# Changing a minibinder against a Bacillota Maf-like protein

Target, a Maf-like protein from Bacillota (possibly one domain): MKNIVISGSMQFLEDMKKYSTPIEQKGFRAILPEEDDWDSIKPEEINAYKKMVSQRHFDAIADDNTYAILVVNNFKKGIQNYIGANTFAEIAIAFYFGKKIFLLNDFFEPYADELVAWGAIPLKKNIEKIQ

Starting binder, 85 residues: MSEFRRAIIRRLREIGPFEDYMPFLDDDDELEDLTDEELEMVLRIAEVYQRYKEAGGSADSEELLAELLRLRREFRERFNYRRRR

Here is the predicted structure of the unmutated complex.
């Protein structure tokens, strides 16, 4: 069973959960971002905690069992297909390790040159294109 | 943008990067996107953070840390911010 790592702004978490079901029905394991508890993290620990969370995410994408990343790039900040900096870094990791890159929607214009060059596949909400 | 908002944002930038005391703001949040109410509370948090740094591990620093963490949790709950990056 291969993994699909679901990525995007945490603002879109409910959509990420929504799309987990059809992904799993296709025979993949959906990997969602973890909800971490930041309430007790001291200022001097924030950087180390961010590093650990980032490394955990990157490891999930790079894992030998990971087939693809699914980027939930919804409308945000008045912009269609939004991809933030953390999400784009995750796409770059997927590209570097040879994983397929699926965009739930269409290309995010500011990064479109790289996304096209890296072979990202815009699903336009058609999950059935994931094969 | 009002003079009040500009003064708060300028003060926050003088204190330093908000990632040092506001882990709930993600990489696509900017101070200019916050409401007046959010900015006022971030300023309270930032000023407690500055006092915490200045206390340097003294007896006062434990009380300041407790207040800092309480205000951050209050911010997250009041404004419904995400707990993850």

The site centres on the target's Asp36–Glu44 stretch, which runs from loop into helix, and includes loops around Met10 and Lys76. All structures and outcomes here are predictions, not measurements. Each round changes the incumbent, the best design so far.

## Round 1: aspartate 28 to tyrosine, leucine 68 to alanine

Problem: What follows from enlarging a loop residue and trimming one in helix 3?

Solution: Computed binding goes down sharply. Binder Asp28 forms a salt bridge with target Lys76 and hydrogen bonds with Lys77 and Tyr82, whereas tyrosine only rests against the lysines. Ala68 loses leucine's contact with target Pro43. Either loss could matter.

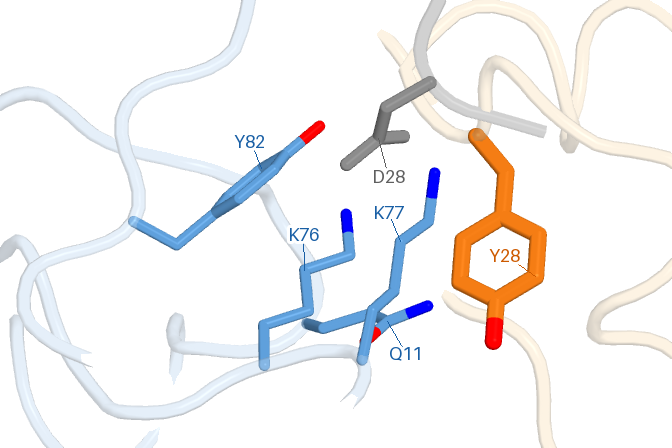
Aspartate 28 to tyrosine near target Lys76, Lys77 and Tyr82, with the old side chain gray, the new orange and the target blue. In every panel, a dashed line is a polar contact in that particular model; only those that persist from model to model count as bonds in the text.

## Round 2: phenylalanine 18 to tyrosine, phenylalanine 24 to proline

Problem: How do these two loop changes fare?

Solution: Computed binding holds about level, and the incumbent stays. Neither residue at 18 touches the target steadily. Pro24 keeps contact with target Trp38 and trades Asp39 for Lys50, suggesting that an aromatic ring is dispensable here.

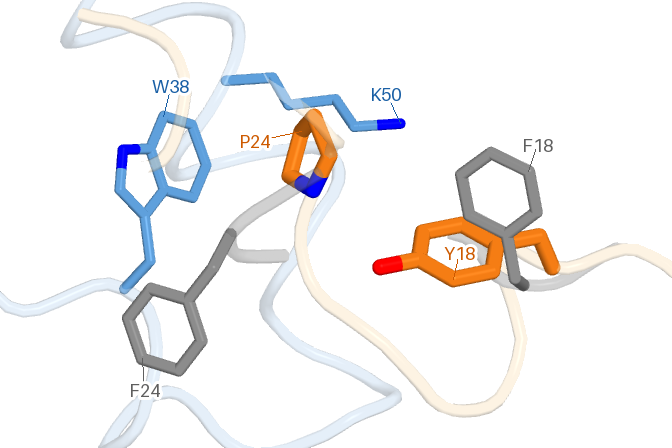
Phenylalanine 24 to proline and phenylalanine 18 to tyrosine, with target Trp38 and Lys50 and the old binder overlaid on the new pose.

## Round 3: leucine 65 to isoleucine, arginine 72 to leucine

Problem: What does this pair in helix 3 do?

Solution: Computed binding goes down steeply, and no reliable pose emerges. Binder Arg72 hydrogen-bonds to the backbone of target Trp38, Asp39 and Ile41, which leucine's side chain cannot do. Isoleucine may also fit poorly where Leu65 meets target Lys42.

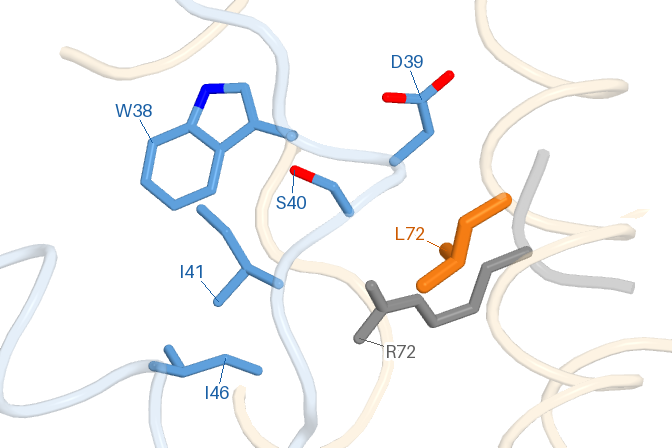
Arginine 72 to leucine beside target Trp38, Asp39 and Ile41.

## Round 4: leucine 65 to phenylalanine, leucine 69 to valine

Problem: What if one helix 3 leucine grows and another shrinks?

Solution: Computed binding goes up, and both changes carry forward. Leu65 reaches only target Lys42, while Phe65 covers Ser40, Ile41, Lys42 and Pro43. Position 69 shifts from target Ser40 to Asp39. The ring's broader packing plausibly helps, though valine may contribute.

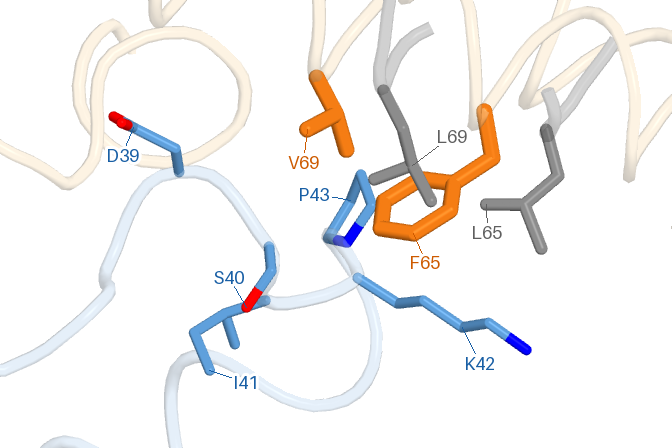
Leucine 65 to phenylalanine and leucine 69 to valine against target Asp39 through Pro43.

## Round 5: aspartate 28 to tyrosine, tyrosine 52 to glutamine

Problem: What happens when the loop gains a tyrosine and helix 2 loses one?

Solution: Computed binding goes far down. Tyr28 holds none of aspartate's contacts with target Lys76, Lys77 and Tyr82. Gln52 still touches target Pro43 but gives up tyrosine's packing and hydrogen bond with Glu44.

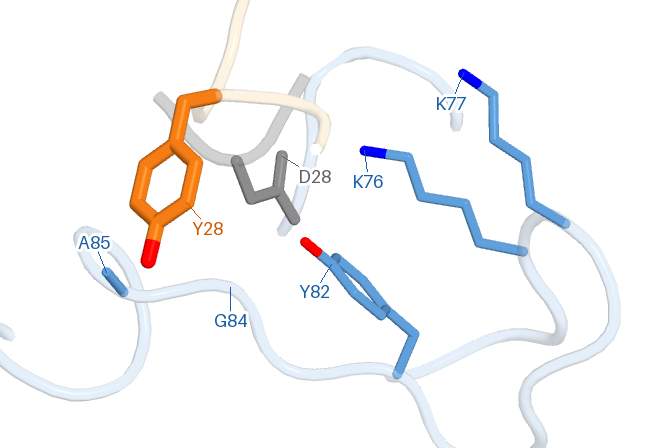
Aspartate 28 to tyrosine near target Lys76, Lys77 and Tyr82.

## Round 6: glutamate 19 to serine, phenylalanine 65 to glutamate

Problem: How does removing a loop charge and adding one to helix 3 turn out?

Solution: Down goes computed binding, by a wide margin, with no dependable pose. Binder Glu19 only grazes target Ile46 and Lys50, so suspicion falls on Glu65, a charged replacement for the ring covering target Ser40 through Pro43.

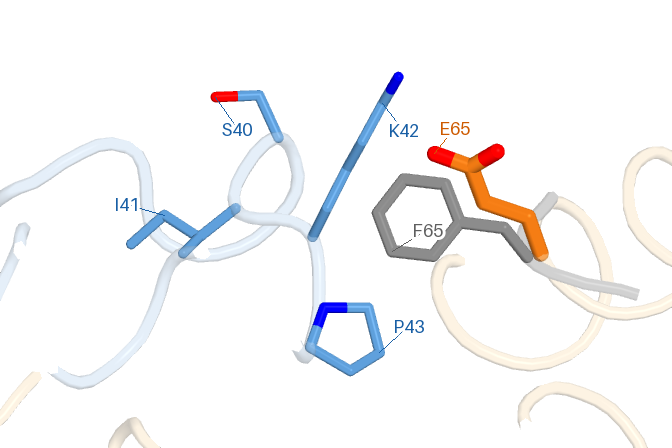
Phenylalanine 65 to glutamate beside target Ser40 through Pro43.

## Round 7: aspartate 26 to alanine, leucine 68 to histidine

Problem: What comes of a smaller loop residue and a polar ring in helix 3?

Solution: Computed binding goes down heavily, leaving the pose uncertain. Alanine cannot reproduce Asp26's hydrogen bond to target Ser9 or salt bridge to Lys76. Histidine may also suit target Pro43's nonpolar ring less well than leucine.

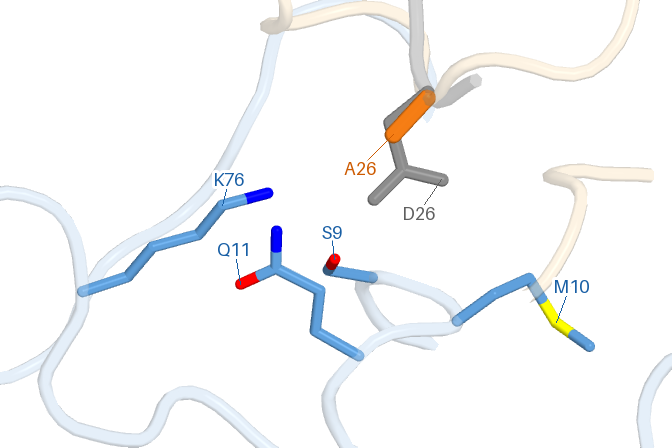
Aspartate 26 to alanine near target Ser9, Met10 and Lys76.

## Round 8: aspartate 27 to threonine, tyrosine 52 to arginine, arginine 76 to tyrosine, arginine 83 to phenylalanine

Problem: How do changes across the loop, two helices and the C-terminal tail combine?

Solution: Computed binding goes a long way down, without a trustworthy pose. Aromatic rings cannot replace binder Arg76's salt bridge to target Asp39, or Arg83's to Asp37 and Asp39. Also at risk are Asp27's hydrogen bonds to target Asn86 and Tyr52's to Glu44.

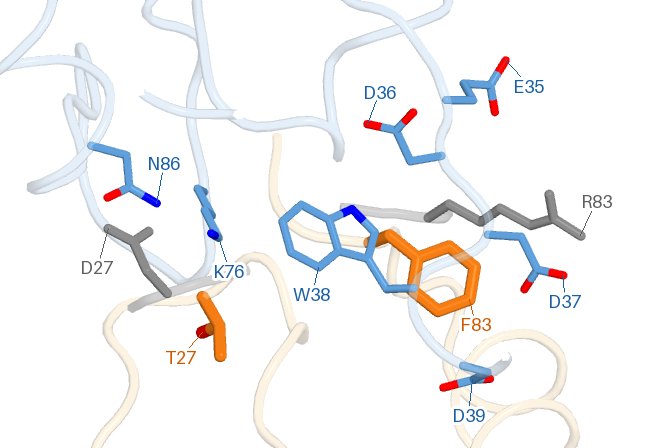
Arginine 83 to phenylalanine and aspartate 27 to threonine, with target Asp37, Asp39 and Asn86.

## Round 9: aspartate 20 to leucine, aspartate 26 to glutamate

Problem: What does replacing two loop aspartates do?

Solution: Computed binding goes up, so the incumbent takes both changes. Leu20 packs against target Ile46, which aspartate only brushes. Glu26 keeps the bonds to target Ser9 and Lys76 and adds a hydrogen bond to Met10's backbone. Nonpolar packing and a longer acid could each help.

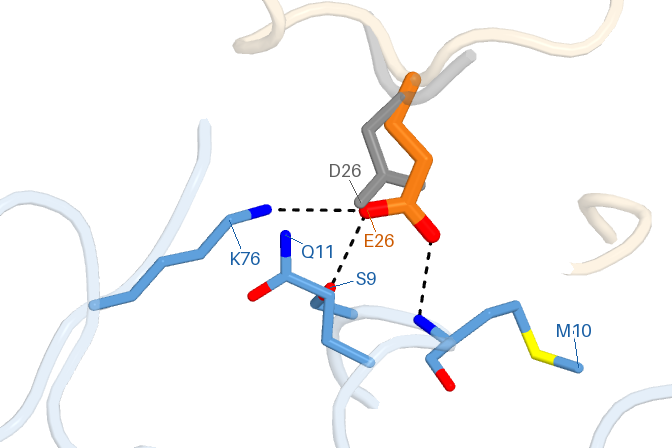
Aspartate 26 to glutamate with target Ser9, Met10 and Lys76.

## Round 10: arginine 73 to asparagine, arginine 85 to leucine

Problem: What if helix 3 and the tail each lose a charge?

Solution: Computed binding goes down. Asn73 lacks arginine's salt bridges to target Asp37 and Asp39. Leu85 finds contacts with target Glu34, Arg56 and His57 but forfeits hydrogen bonds to Gly8 and Thr87 and a salt bridge to Glu90. This acidic surface seems to prefer positive partners.

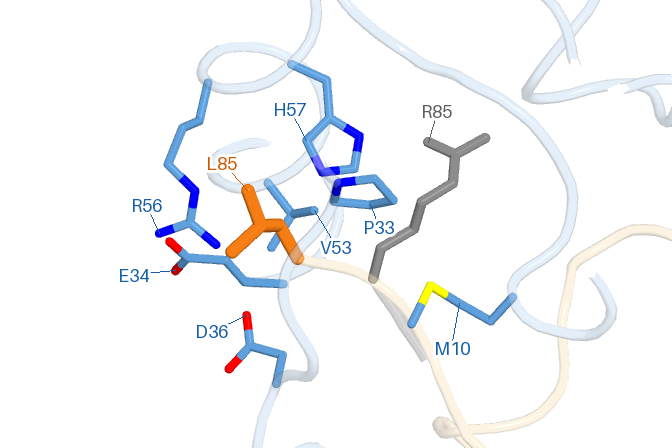
Arginine 85 to leucine near target Glu34, Arg56 and His57.

## Round 11: aspartate 28 to tyrosine, arginine 73 to asparagine, arginine 76 to lysine, arginine 82 to histidine

Problem: How does this set across the loop, helix 3 and the tail fare?

Solution: The result is a large step down in computed binding. Binder Lys76 preserves the salt bridge to target Asp39, but Asn73 loses its bridges, and His82 trades a bridge to target Glu14 for packing on Gln11. Tyr28 again lacks steady contact. Every design carrying it drops steeply, which implicates it without isolating it.

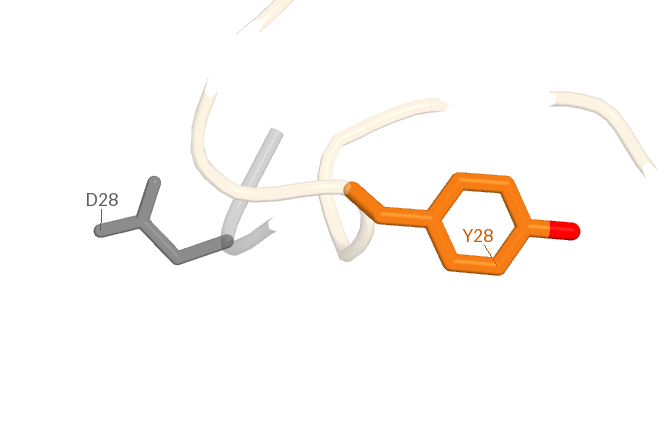
Aspartate 28 to tyrosine, with the old binder overlaid on the new pose and no target residue close enough to draw.

## Round 12: glutamate 19 to phenylalanine, aspartate 33 to threonine, phenylalanine 65 to methionine, arginine 82 to glutamate

Problem: What follows from three loop and tail changes plus one in helix 3?

Solution: Computed binding goes down, although Phe19 gains packing on target Trp38, Ile46 and Lys50. Met65 covers only target Lys42 and Pro43, and Glu82 cannot bridge to target Glu14. Binder position 33 remains marginal, while Asp28 loses its bonds to target Lys76 and Lys77. These losses apparently outweigh the gain.

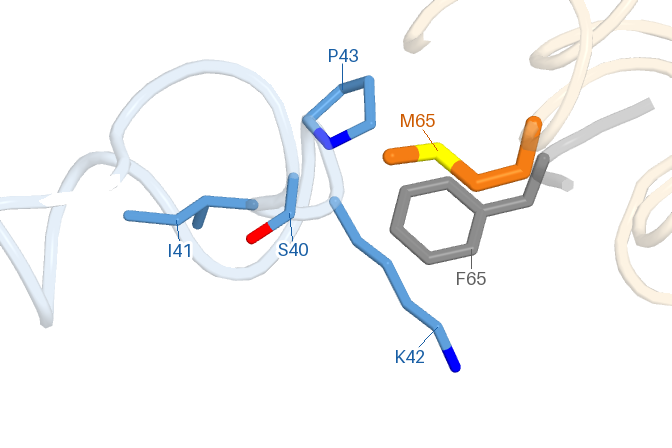
Phenylalanine 65 to methionine against target Ser40 through Pro43.

## Round 13: proline 23 to tyrosine, phenylalanine 65 to leucine, valine 69 to arginine, tyrosine 81 to arginine

Problem: What results from changing the loop, helix 3 and the tail this way?

Solution: Computed binding goes down markedly, and the pose shifts. Tyr23 keeps target Ile46 but loses Trp38, and Leu65 touches only target Lys42. Arg69 exchanges valine's packing for a hydrogen bond to target Ser40's backbone. Position 81 makes no steady contact either way. Reduced packing is a plausible cause.

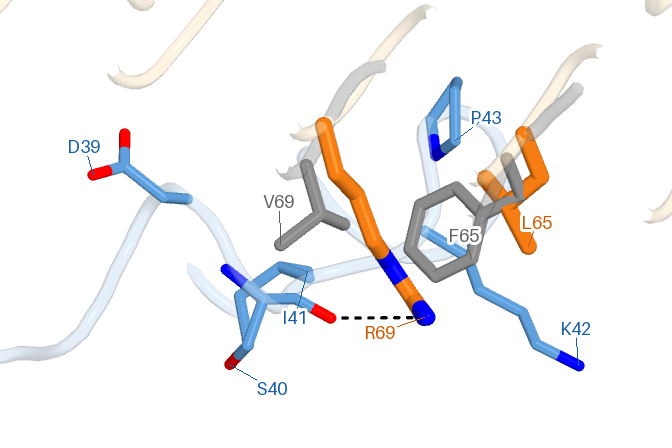
Phenylalanine 65 to leucine and valine 69 to arginine beside target Asp39 through Pro43.

## Round 14: proline 23 to tyrosine, alanine 46 to tyrosine, phenylalanine 65 to isoleucine, arginine 73 to glutamate

Problem: How does a loop change combine with three in helices 2 and 3?

Solution: Computed binding goes down drastically, with no settled pose. Glu73 would likely repel target Asp37 and Asp39, arginine's partners, while the packing of binder Pro23 and Phe65 is also at stake. Binder Ala46 has no steady target contact, so contacts cannot explain that change's role.

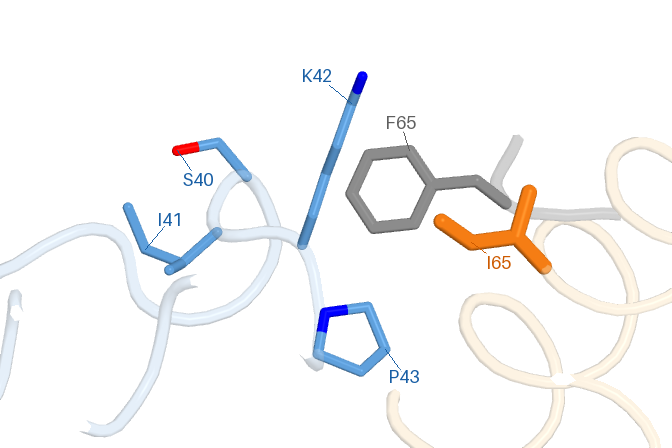
Phenylalanine 65 to isoleucine near target Ser40 through Pro43.

## Round 15: aspartate 27 to asparagine, aspartate 33 to glutamate, leucine 68 to lysine, arginine 82 to histidine

Problem: What do three loop and tail changes do alongside a new charge in helix 3?

Solution: Computed binding again goes far down, and the pose is unreliable. Lys68 puts a charge where leucine meets target Pro43. Asn27 may disturb the hydrogen bond to target Asn86, and His82 probably forfeits the bridge to target Glu14. Binder Asp33 has little contact to lose.

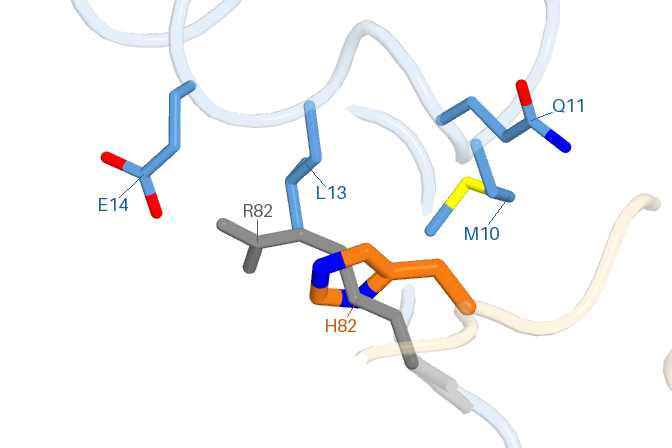
Arginine 82 to histidine near target Met10, Gln11 and Glu14.

## Round 16: leucine 20 to lysine, methionine 41 to histidine, aspartate 60 to glutamate, arginine 82 to proline

Problem: How do two helix changes fare with one each in the loop and tail?

Solution: Computed binding goes up, and all four carry forward. Lys20 trades packing on target Ile46 for packing and a backbone hydrogen bond at Pro43. Pro82 gives up the bridge to target Glu14 and rests on Met10. It may steady the tail, where binder Arg83 gains contact with target Glu35 and Arg85 with Trp38. Binder positions 41 and 60 make no steady target contact.

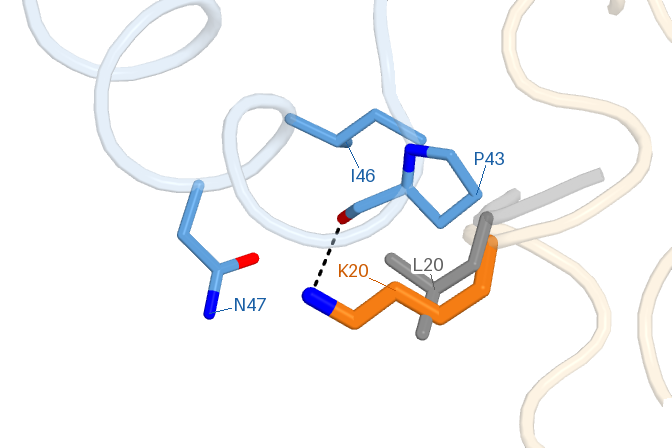
Leucine 20 to lysine with target Pro43, Ile46 and Asn47.

## Round 17: proline 23 to tryptophan, leucine 68 to valine, arginine 84 to phenylalanine, arginine 85 to histidine

Problem: What happens with new rings in the loop and tail and a shorter helix 3 residue?

Solution: Computed binding goes down sharply. Trp23 retains target Trp38 and Ile46, but Val68 loses Pro43. Phe84 and His85 only skim the target, losing Arg84's backbone hydrogen bond to target Asp36 and Arg85's bonds to Gly8, Trp38, His57, Thr87 and Glu90. The loosened tail probably contributes.

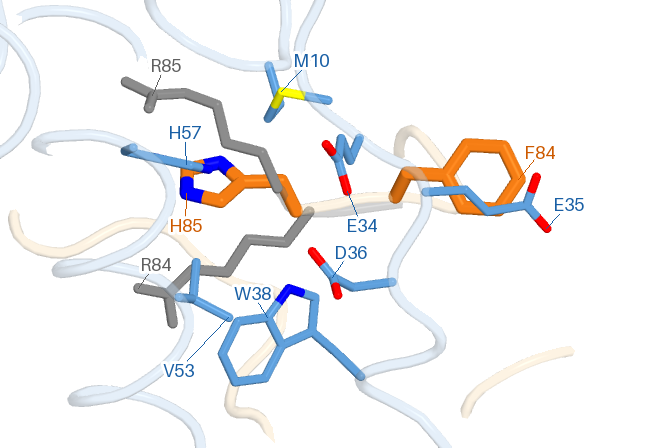
Arginine 85 to histidine and arginine 84 to phenylalanine near target Met10, Asp36, Trp38 and His57.

## What this target wants from a binder

The best design combines rounds 4, 9 and 16, with computed binding far above the start and a confidently predicted interface.

Final sequence: MSEFRRAIIRRLREIGPFEKYMPFLEDDDELEDLTDEELEHVLRIAEVYQRYKEAGGSAESEELFAELVRLRREFRERFNYPRRR

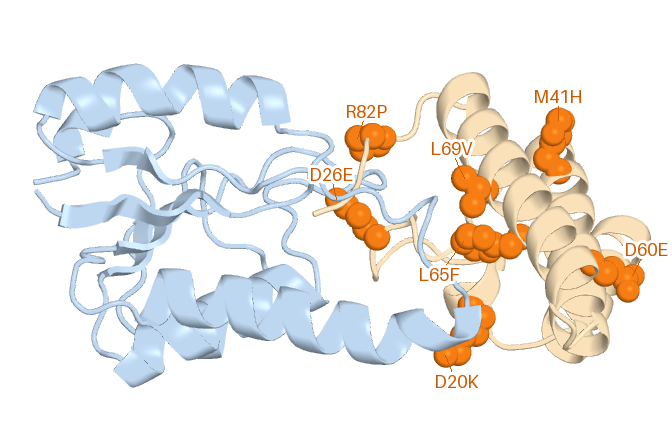
The final complex, target pale blue and binder pale orange, with side chains that differ from the start as orange spheres.

Because changes come in groups, each preference is an inference. Around target Pro43, the predictions favor close packing from binder Phe65, Leu68 and Tyr52, with Lys20 reaching the backbone and Val69 alongside. Pro23 covers target Trp38 and Ile46.

Elsewhere they favor matched charges and hydrogen bonds. Binder Glu26, Asp27 and Asp28 serve target Ser9, Lys76, Lys77 and Asn86. Binder arginines 72, 73 and 76 hold the backbone and acids around target Asp39. In the tail, Pro82 rests on target Met10 and Arg85 reaches Glu90.

The predictions argue against tyrosine at binder position 28, smaller or charged residues at 65, shorter or polar ones at 68, and removing the charge at 26, 72, 73 or 85.